# A nanobody against a PadR family regulator

A binder at this site has to handle mixed chemistry: tyrosines displayed on helices, and a neighbouring stretch of strands where greasy side chains lie among arginines and acids. Covering the nonpolar surface means displacing water from polar groups too, and those need new partners. The target is a PadR family transcriptional regulator from Curtobacterium, and the binder is a 123-residue nanobody.

Target sequence: MSTPELREPAFWVLTTLARGRAHGYGIIQSVAELSAGNVALAVTTLYKTLERLESDGLVEGAGDEVTGGRLRRYYALTSAGTRRLEDETERLALKVRALEAGLRRPSVAPGRAVGA

Starting nanobody: EVQLVESGGGLVQPGGSLRLSCAASGFKSDNYYMIGWVRRAPGKGEELVARITSPSGSTYYADSVKGRFTISADISKNTAYLQMNSLRVEDTAVYYCARGDYTDDNYEGTFIWGQGTLVTVSS

A model of the two together, with the target as the first chain:
């Protein structure tokens, strides 16, 4: 059964958390790193995404700490979140194969005879 | 200018109840934020007691208070509450309300802190 497509912020947040738990500030930095600078999440987009992923059961709280006047909430993938990423890999592979097939259209003129 | 106005502390006997309030002003109403209480008992470090996120309402409680304390928020009044039931002598501390808004200006998650409210539990 195929999985619905992840929206881009959700994809990058989940991919970040596959590497280990992180707090929101760390997630923003990791998304920029993993995307080679092509994606920079706004803070509000990040937290809206995290709340939706938590509501969907893909992400959970993974500890809170108070240090130096800061309160940091960590997030981690649930088992369902991990499975969702595994399903996403299959879905993306199908898209890549379809694109590659389309882009490899024959360009050679058919039946050109050698001669004369 | 942002402010946190705390109220509700005092002296109470073991087994009693208190309700702490933390009213926020000057914050943008549509921000995603976290608000809660950190306590400091004499001779001890800081302990995160409870916090709640807005708008999701996700909560956290320290193990030492689970089942006895409840955190809530009234979005229309921009106020958080900590209901403290079955109070014990060990709950005696100064309780600080703290709020951190998720904005590009607050990239590192710096919190605004209240002045602190003394809660004393003794017979």
């Amino acid at each position: 059964m195929s999985t619905p497509e992840l929206r881009e912020p959700a994809f990058w947040v989940l991919t970040t958390l596959a590497r280990g738990r992180a707090h929101g500030y760390g997630i923003i930095q990791s998304v920029a790193e993993l995307s080679a600078g092509n994606v920079a999440l706004a803070v509000t987009t990040l937290y809206k995404t995290l709340e939706r992923l938590e509501s969907d059961g893909l992400v959970e709280g993974a500890g809170d700490e108070v240090t130096g006047g800061r309160l940091r909430r960590y997030y981690a993938l649930t088992s369902a979140g991990t499975r969702r990423l595994e399903d996403e890999t299959e879905r993306l592979a199908l898209k890549v194969r379809a694109l590659e097939a389309g882009l490899r259209r024959p360009s050679v003129a058919p039946g050109r005879a050698v001669g004369a | 200018e942002v402010q946190l106005v705390e109220s509700g502390g005092g002296l109470v006997q073991p087994g009693g109840s208190l309700r702490l309030s933390c009213a926020a002003s000057g914050f943008k109403s549509d921000n995603y934020y976290m608000i809660g209480w950190v306590r400091r008992a004499p001779g001890k470090g800081e302990e995160l007691v409870a916090r709640i996120t807005s708008p999701s309402g996700s909560t956290y409680y320290a193990d030492s208070v689970k089942g006895r304390f409840t955190i809530s928020a009234d979005i229309s009044k921009n106020t958080a509450y900590l209901q403290m039931n079955s109070l014990r002598v060990e709950d005696t501390a100064v309780y600080y309300c703290a709020r951190g808004d998720y904005t590009d200006d607050n990239y590192e998650g710096t919190f605004i802190w209240g002045q602190g409210t003394l809660v004393t539990v003794s017979s």

Nothing here has been measured at the bench; all structures and effects on binding come from computation. Numbering runs sequentially along each chain and follows no antibody scheme. Each variant makes a single change to the incumbent, the best nanobody so far, and is judged against it.

## CDR3 beside target Arg70 and Val43

The first variant changes Thr110 to Gly and is predicted to bind far more weakly than the starting design. The threonine only grazes target Arg70, yet with glycine the nanobody has no reliable placement. So slight a contact hardly explains the loss, though glycine may leave the loop too flexible.

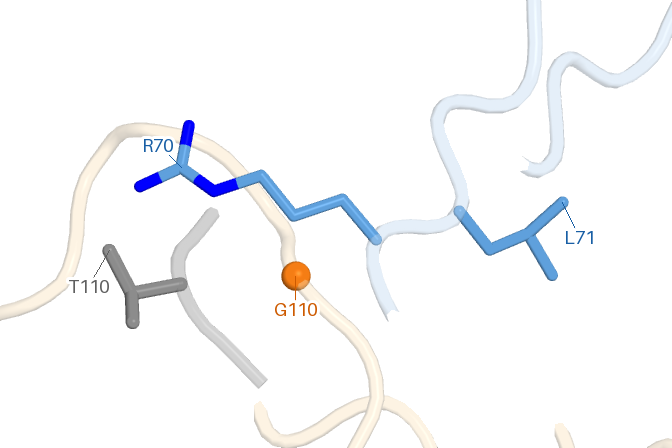
Thr110 to Gly near target Arg70 and Leu71, with the old side chain gray, the new one orange and target residues blue. Throughout, dashed lines are the polar contacts of just the one model drawn; a bond that most other predictions lack is treated as absent in the text.

With Thr103 changed to Phe, the nanobody is expected to attach much less firmly. Thr103 just brushes target Val43, and the variant has no convincing bound arrangement. A marginal contact does not necessarily mean there is room for a ring.

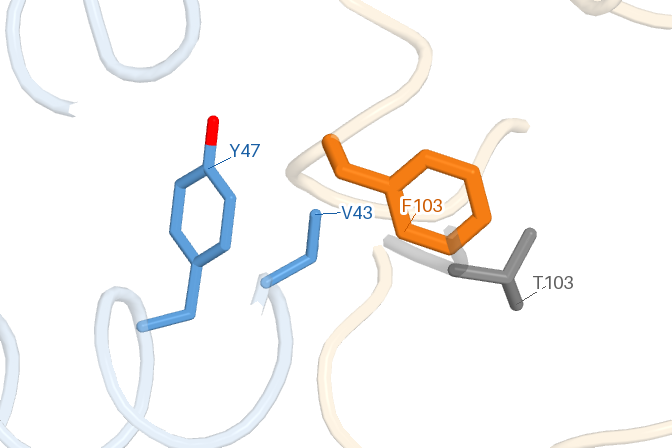
Thr103 to Phe, overlaid on the incumbent's pose, with target Val43 and Tyr47.

Changing Thr103 to Arg also lowers predicted affinity, though less severely. The light touch on target Val43 again gives way to an uncertain pose. Both replacements are larger and lack threonine's beta branch, so the loop may need a compact residue here.

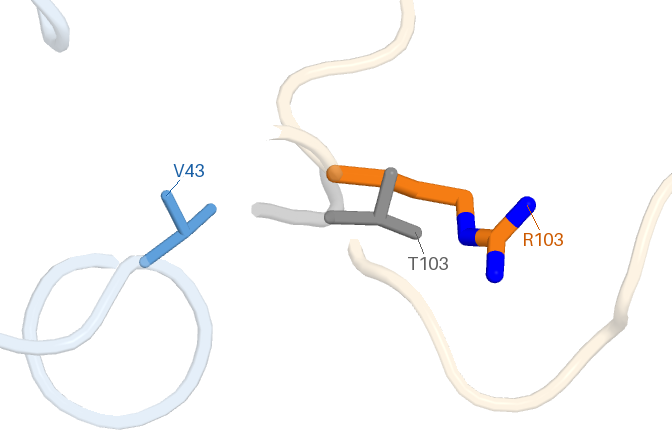
Thr103 to Arg beside target Val43.

Against the incumbent, Glu108 to Tyr is predicted to lose heavily. The glutamate lies against target Tyr25 and holds target Arg70 through a salt bridge and a backbone hydrogen bond. Tyrosine cannot supply that charge, which may be why no dependable complex emerges.

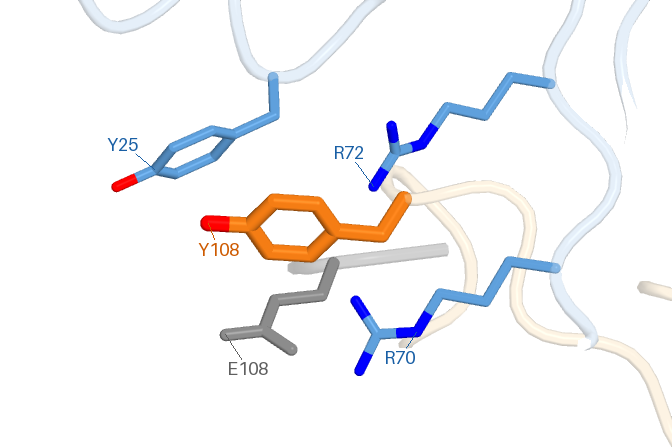
Glu108 to Tyr with target Tyr25, Arg70 and Arg72.

Consider next Glu108 to Trp, which greatly worsens modelled binding. The pose is again unresolved. Presumably a bulky, neutral ring is a poor exchange for an acid that fits against target Tyr25 while pairing with target Arg70.

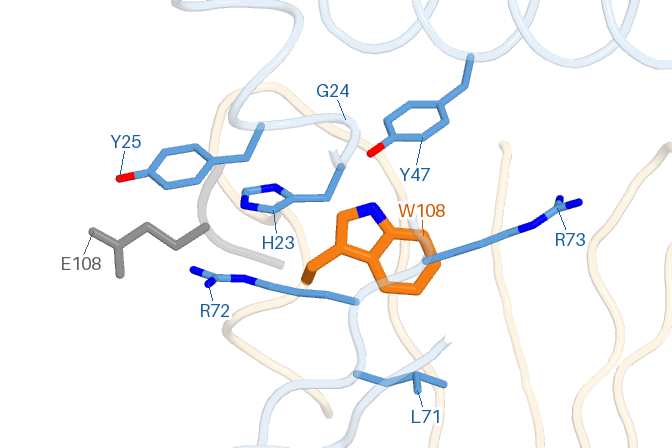
Glu108 to Trp, overlaid on the incumbent's pose, among target residues including Tyr25, Tyr47 and Arg72.

## CDR1 and CDR3 along the helices

The Tyr32 to Glu variant is computed to bind far more weakly than the incumbent. This CDR1 tyrosine rests on target Tyr47, Lys48 and Glu51, whereas the variant cannot be placed with confidence. Glutamate removes a broad packing surface and might also be repelled by target Glu51.

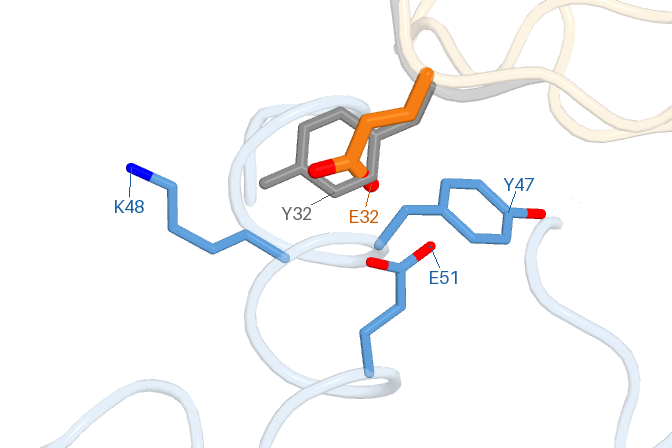
Tyr32 to Glu, overlaid on the incumbent's pose, with target Tyr47, Lys48 and Glu51.

Carrying Tyr107 to Pro in CDR3, the nanobody is predicted to attach more firmly, and this variant becomes the incumbent. Either residue sits against target Tyr25, so the visible differences lie elsewhere. Binder Tyr102 gains a hydrogen bond to the backbone of target Leu71, binder Glu108 packs against target Arg70, and binder Phe111 reaches target Val66, while framework Trp113 lets go of target Gly69. Proline restricts the backbone and plausibly favors a loop shape that serves its neighbours better.

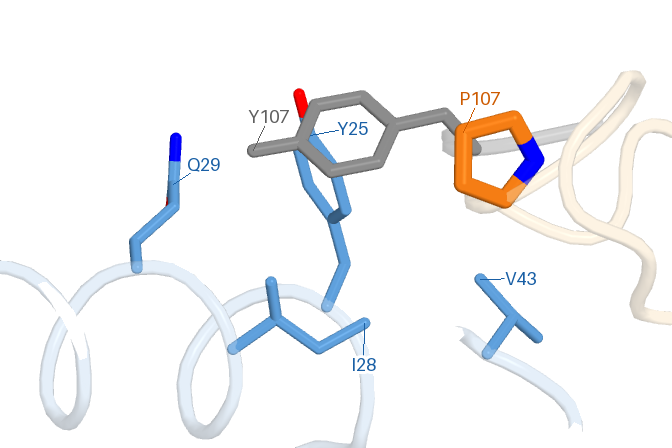
Tyr107 to Pro with target Tyr25, Ile28, Gln29 and Val43.

On this new background, Tyr102 to Leu decreases computed affinity. Leucine keeps this CDR3 position in contact with target Tyr47, but it has no hydroxyl to bond with the backbone of target Leu71. Hydrophobic packing appears to be only part of the tyrosine's job.

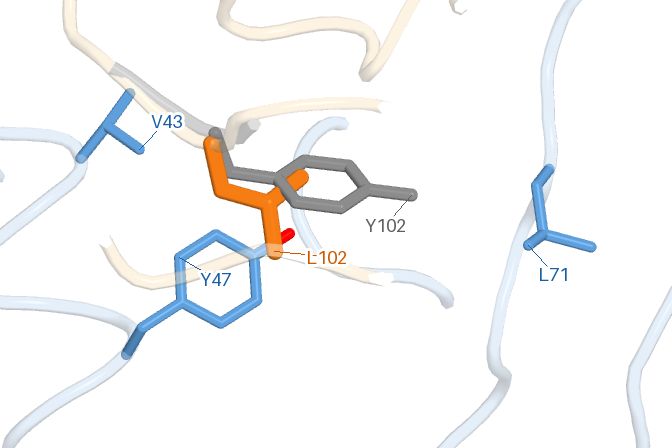
Tyr102 to Leu with target Val43, Tyr47 and Leu71.

Set against the incumbent, Tyr32 to Pro is expected to lose by a wide margin. The tyrosine now touches target Tyr47 and Glu51 and hydrogen bonds to target Tyr75; proline retains only the first of these contacts. CDR3 suffers too, as Tyr102 loses its hydrogen bond and Phe111 its packing against target Val66 and Gly69. Together with the glutamate result, this suggests that the position needs tyrosine's ring and reach.

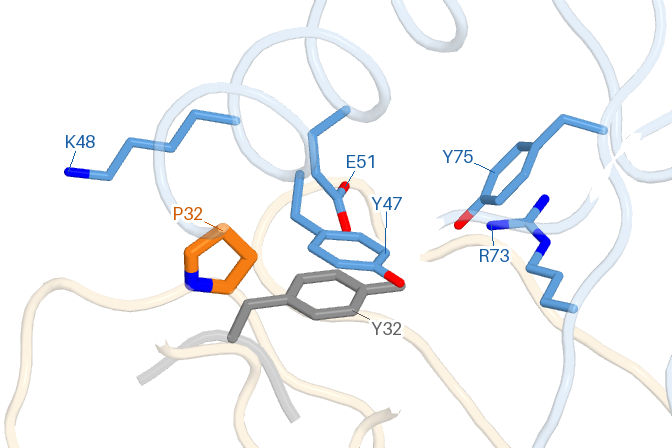
Tyr32 to Pro with target Tyr47, Lys48, Glu51, Arg73 and Tyr75.

Take Asp104 to Val in CDR3, which worsens predicted binding. Aspartate hydrogen bonds to the backbone of target Val43, while valine makes no lasting contact with the target. An exposed peptide group calls for a polar partner, and a hydrocarbon side chain cannot serve as one.

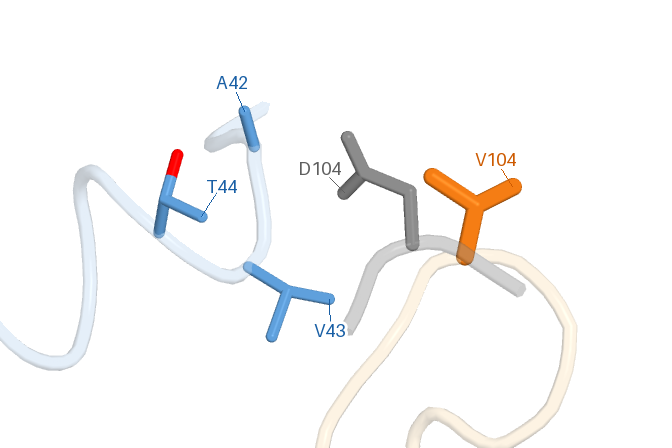
Asp104 to Val beside target Ala42, Val43 and Thr44.

The Asp104 to Tyr variant is modelled as a far weaker binder than the incumbent. Where aspartate held the backbone of target Val43, there is now no trustworthy pose. Tyrosine can form hydrogen bonds, but its hydroxyl lies much farther out, so length probably matters along with polarity.

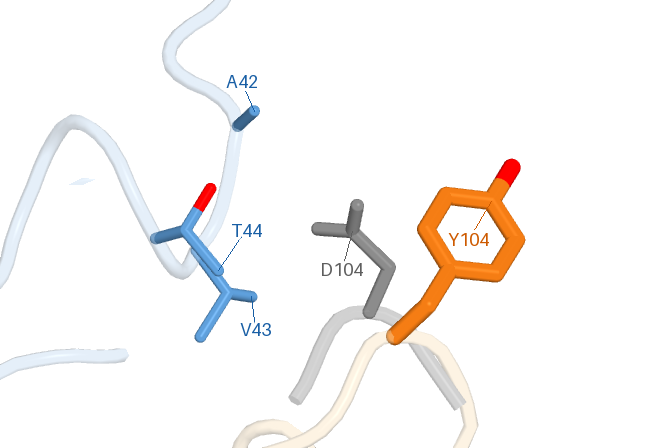
Asp104 to Tyr beside target Ala42, Val43 and Thr44.

With Glu108 changed to Pro, the nanobody is expected to hold less firmly. Proline contacts target Tyr25 and Val43 but gives up the salt bridge to target Arg70. Binder Tyr102 and Phe111 also lose hydrogen bonds to the target backbone, although binder Asp104 and Trp113 gain some. All three replacements at position 108 remove the acid and fare worse, which points to the charge pair as valuable.

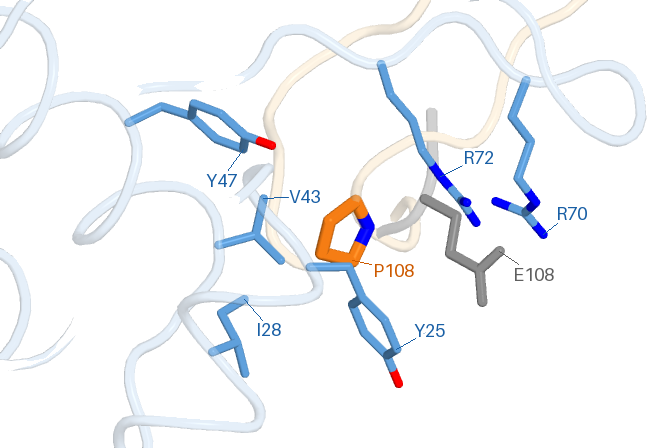
Glu108 to Pro among target residues including Tyr25, Val43 and Arg70.

## The strands around target Leu71

Changing Phe111 to Val, late in CDR3, greatly increases predicted affinity, and the variant takes over as incumbent. Phenylalanine spreads across target Val66, Gly69, Arg70 and Leu71. Valine touches just Gly69 and Leu71 of that patch and preserves the main-chain hydrogen bond to the glycine.

Around it, binder Gly109 gains a main-chain bond with target Leu71, and framework Val38 replaces framework Leu48 against target Val66. The smaller, beta-branched residue suits an extended backbone and may let the two chains settle together more closely.

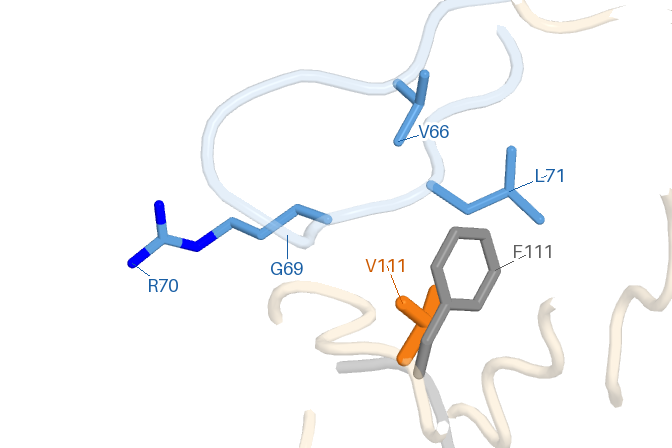
Phe111 to Val with target Val66, Gly69, Arg70 and Leu71.

Against this incumbent, Thr110 to Ala is a predicted tie and is not kept. Both residues merely skim target Gly69 and Arg70. Since alanine suffices, the earlier loss with glycine more likely reflects backbone freedom than a missing hydroxyl, although the loop has changed in the meantime.

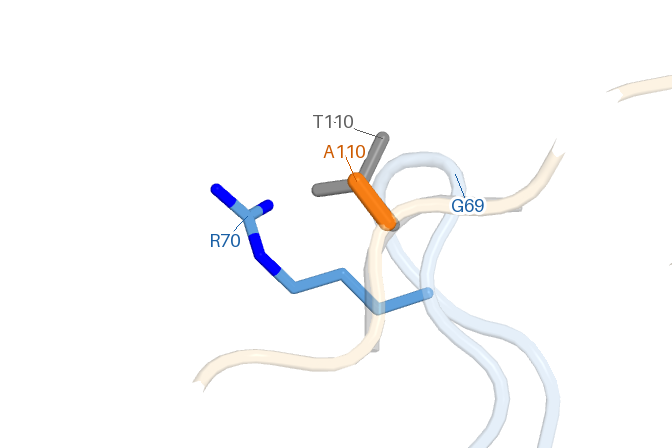
Thr110 to Ala near target Gly69 and Arg70.

Now consider Thr110 to Glu, which leaves computed binding about where it was, so threonine stays. A glancing contact becomes a salt bridge to target Arg70, with no net benefit. That arginine already has a partner in binder Glu108, and the cost of desolvating another acid may cancel the attraction.

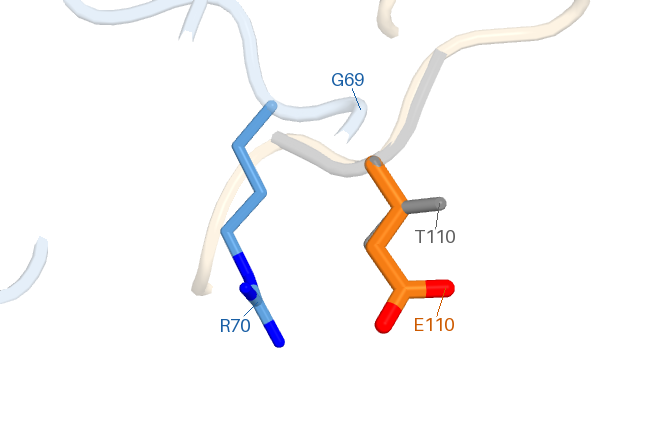
Thr110 to Glu near target Gly69 and Arg70.

The Gly109 to Trp variant is predicted to bind much more weakly than the incumbent. Glycine brings the CDR3 main chain close enough to hydrogen bond with that of target Leu71, while tryptophan yields no well-defined complex. Such a close approach probably leaves little space for a side chain.

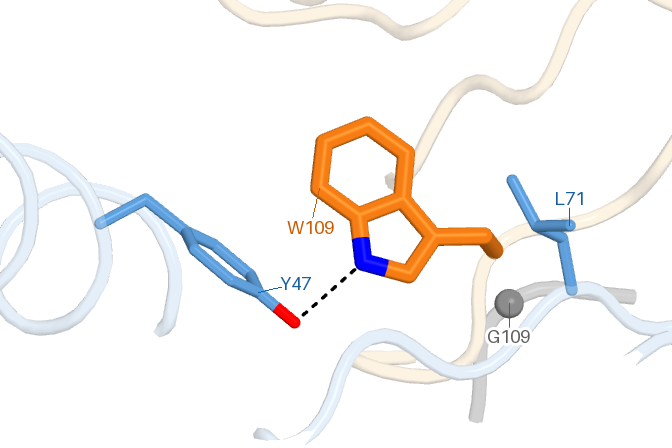
Gly109 to Trp with target Tyr47 and Leu71.

Carrying Gly100 to Ser near the start of CDR3, the nanobody is expected to attach more firmly, and the change is carried forward. Glycine has no persistent target contact, whereas serine leans on target Leu71, perhaps filling a small gap. The wider interface shifts as well. Binder Met34 gains target Arg72, binder Asp104 gains target Ala42, and binder Gly109 trades its bond with target Leu71 for one with target Arg70. Binder Tyr32 and Pro55 come away from target Glu51.

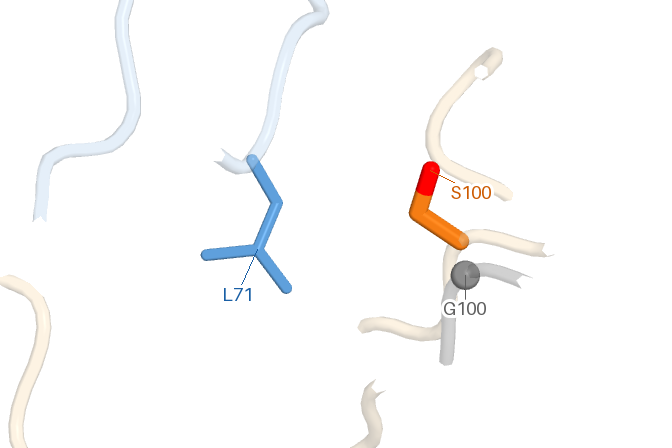
Gly100 to Ser beside target Leu71.

Changing Met34 to Trp in CDR1 sharply reduces modelled affinity. Methionine lies along target Leu71, Arg72 and Arg73. Tryptophan keeps the leucine, touches target Val66 and hydrogen bonds to target Asp64, but leaves both arginines. In CDR3, Thr110 loses a hydrogen bond it now makes to target Arg70, and Val111 loses its main-chain bond to target Gly69. The rigid ring seems to win its own contacts at the expense of the surrounding fit.

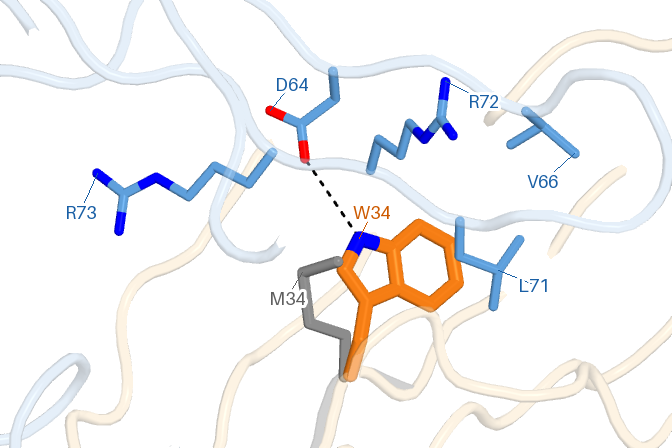
Met34 to Trp with target Asp64, Val66, Leu71, Arg72 and Arg73.

Against the incumbent, Gly109 to Ala is predicted to lose badly. Glycine's backbone bonds to target Arg70, while alanine only skirts target Arg70 and Leu71. Binder Tyr102 and Thr110 lose their hydrogen bonds too, and renewed packing on target Glu51 does not compensate. With both a methyl and an indole so costly, this position probably needs either glycine's tiny size or its unusual backbone angles.

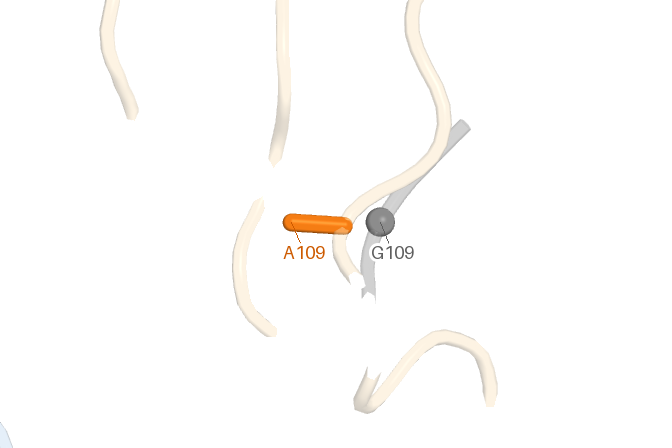
Gly109 to Ala, with no target residue near enough to be drawn.

## The interface as a whole

The best design of the series combines Tyr107 to Pro, Phe111 to Val and Gly100 to Ser. It is predicted to bind far better than the start, and its interface is modelled with confidence.

Final nanobody: EVQLVESGGGLVQPGGSLRLSCAASGFKSDNYYMIGWVRRAPGKGEELVARITSPSGSTYYADSVKGRFTISADISKNTAYLQMNSLRVEDTAVYYCARSDYTDDNPEGTVIWGQGTLVTVSS

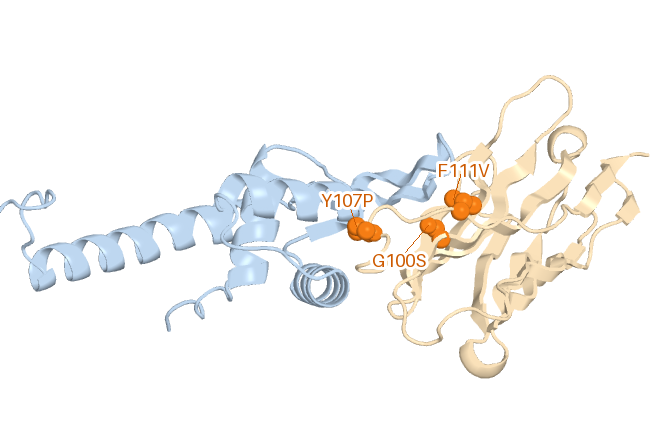
The final complex, with the target pale blue, the binder pale orange and side chains that differ from the start as orange spheres.

The predictions favor a binder whose CDR3 backbone fits closely along target Gly69 to Leu71. On the nanobody, that means glycine at 109, a compact valine at 111, and a small serine at 100 joining flexible Met34 against the target's leucine. Proline at 107 appears to help shape the loop. Position 110 accepts threonine, alanine or glutamate.

Around this core, they favor tyrosines at binder positions 32 and 102, each packing against target Tyr47 while making a hydrogen bond. They also favor a short polar Asp104 for the backbone of target Val43 and an acidic Glu108 for target Arg70. In CDR2, Arg51 pairs with target Asp64 and Ser58 bonds to target Arg73, while framework Val38 and Trp113 cover target Val66, though no variant tests these positions.

The changes to avoid, by these predictions, are added bulk at binder positions 34, 103 and 104, any side chain at 109, glycine at 110, and loss of the tyrosines at 32 and 102 or the acids at 104 and 108. This target appears to reward side chains that leave the whole loop well seated, even when a larger residue would touch more of its surface.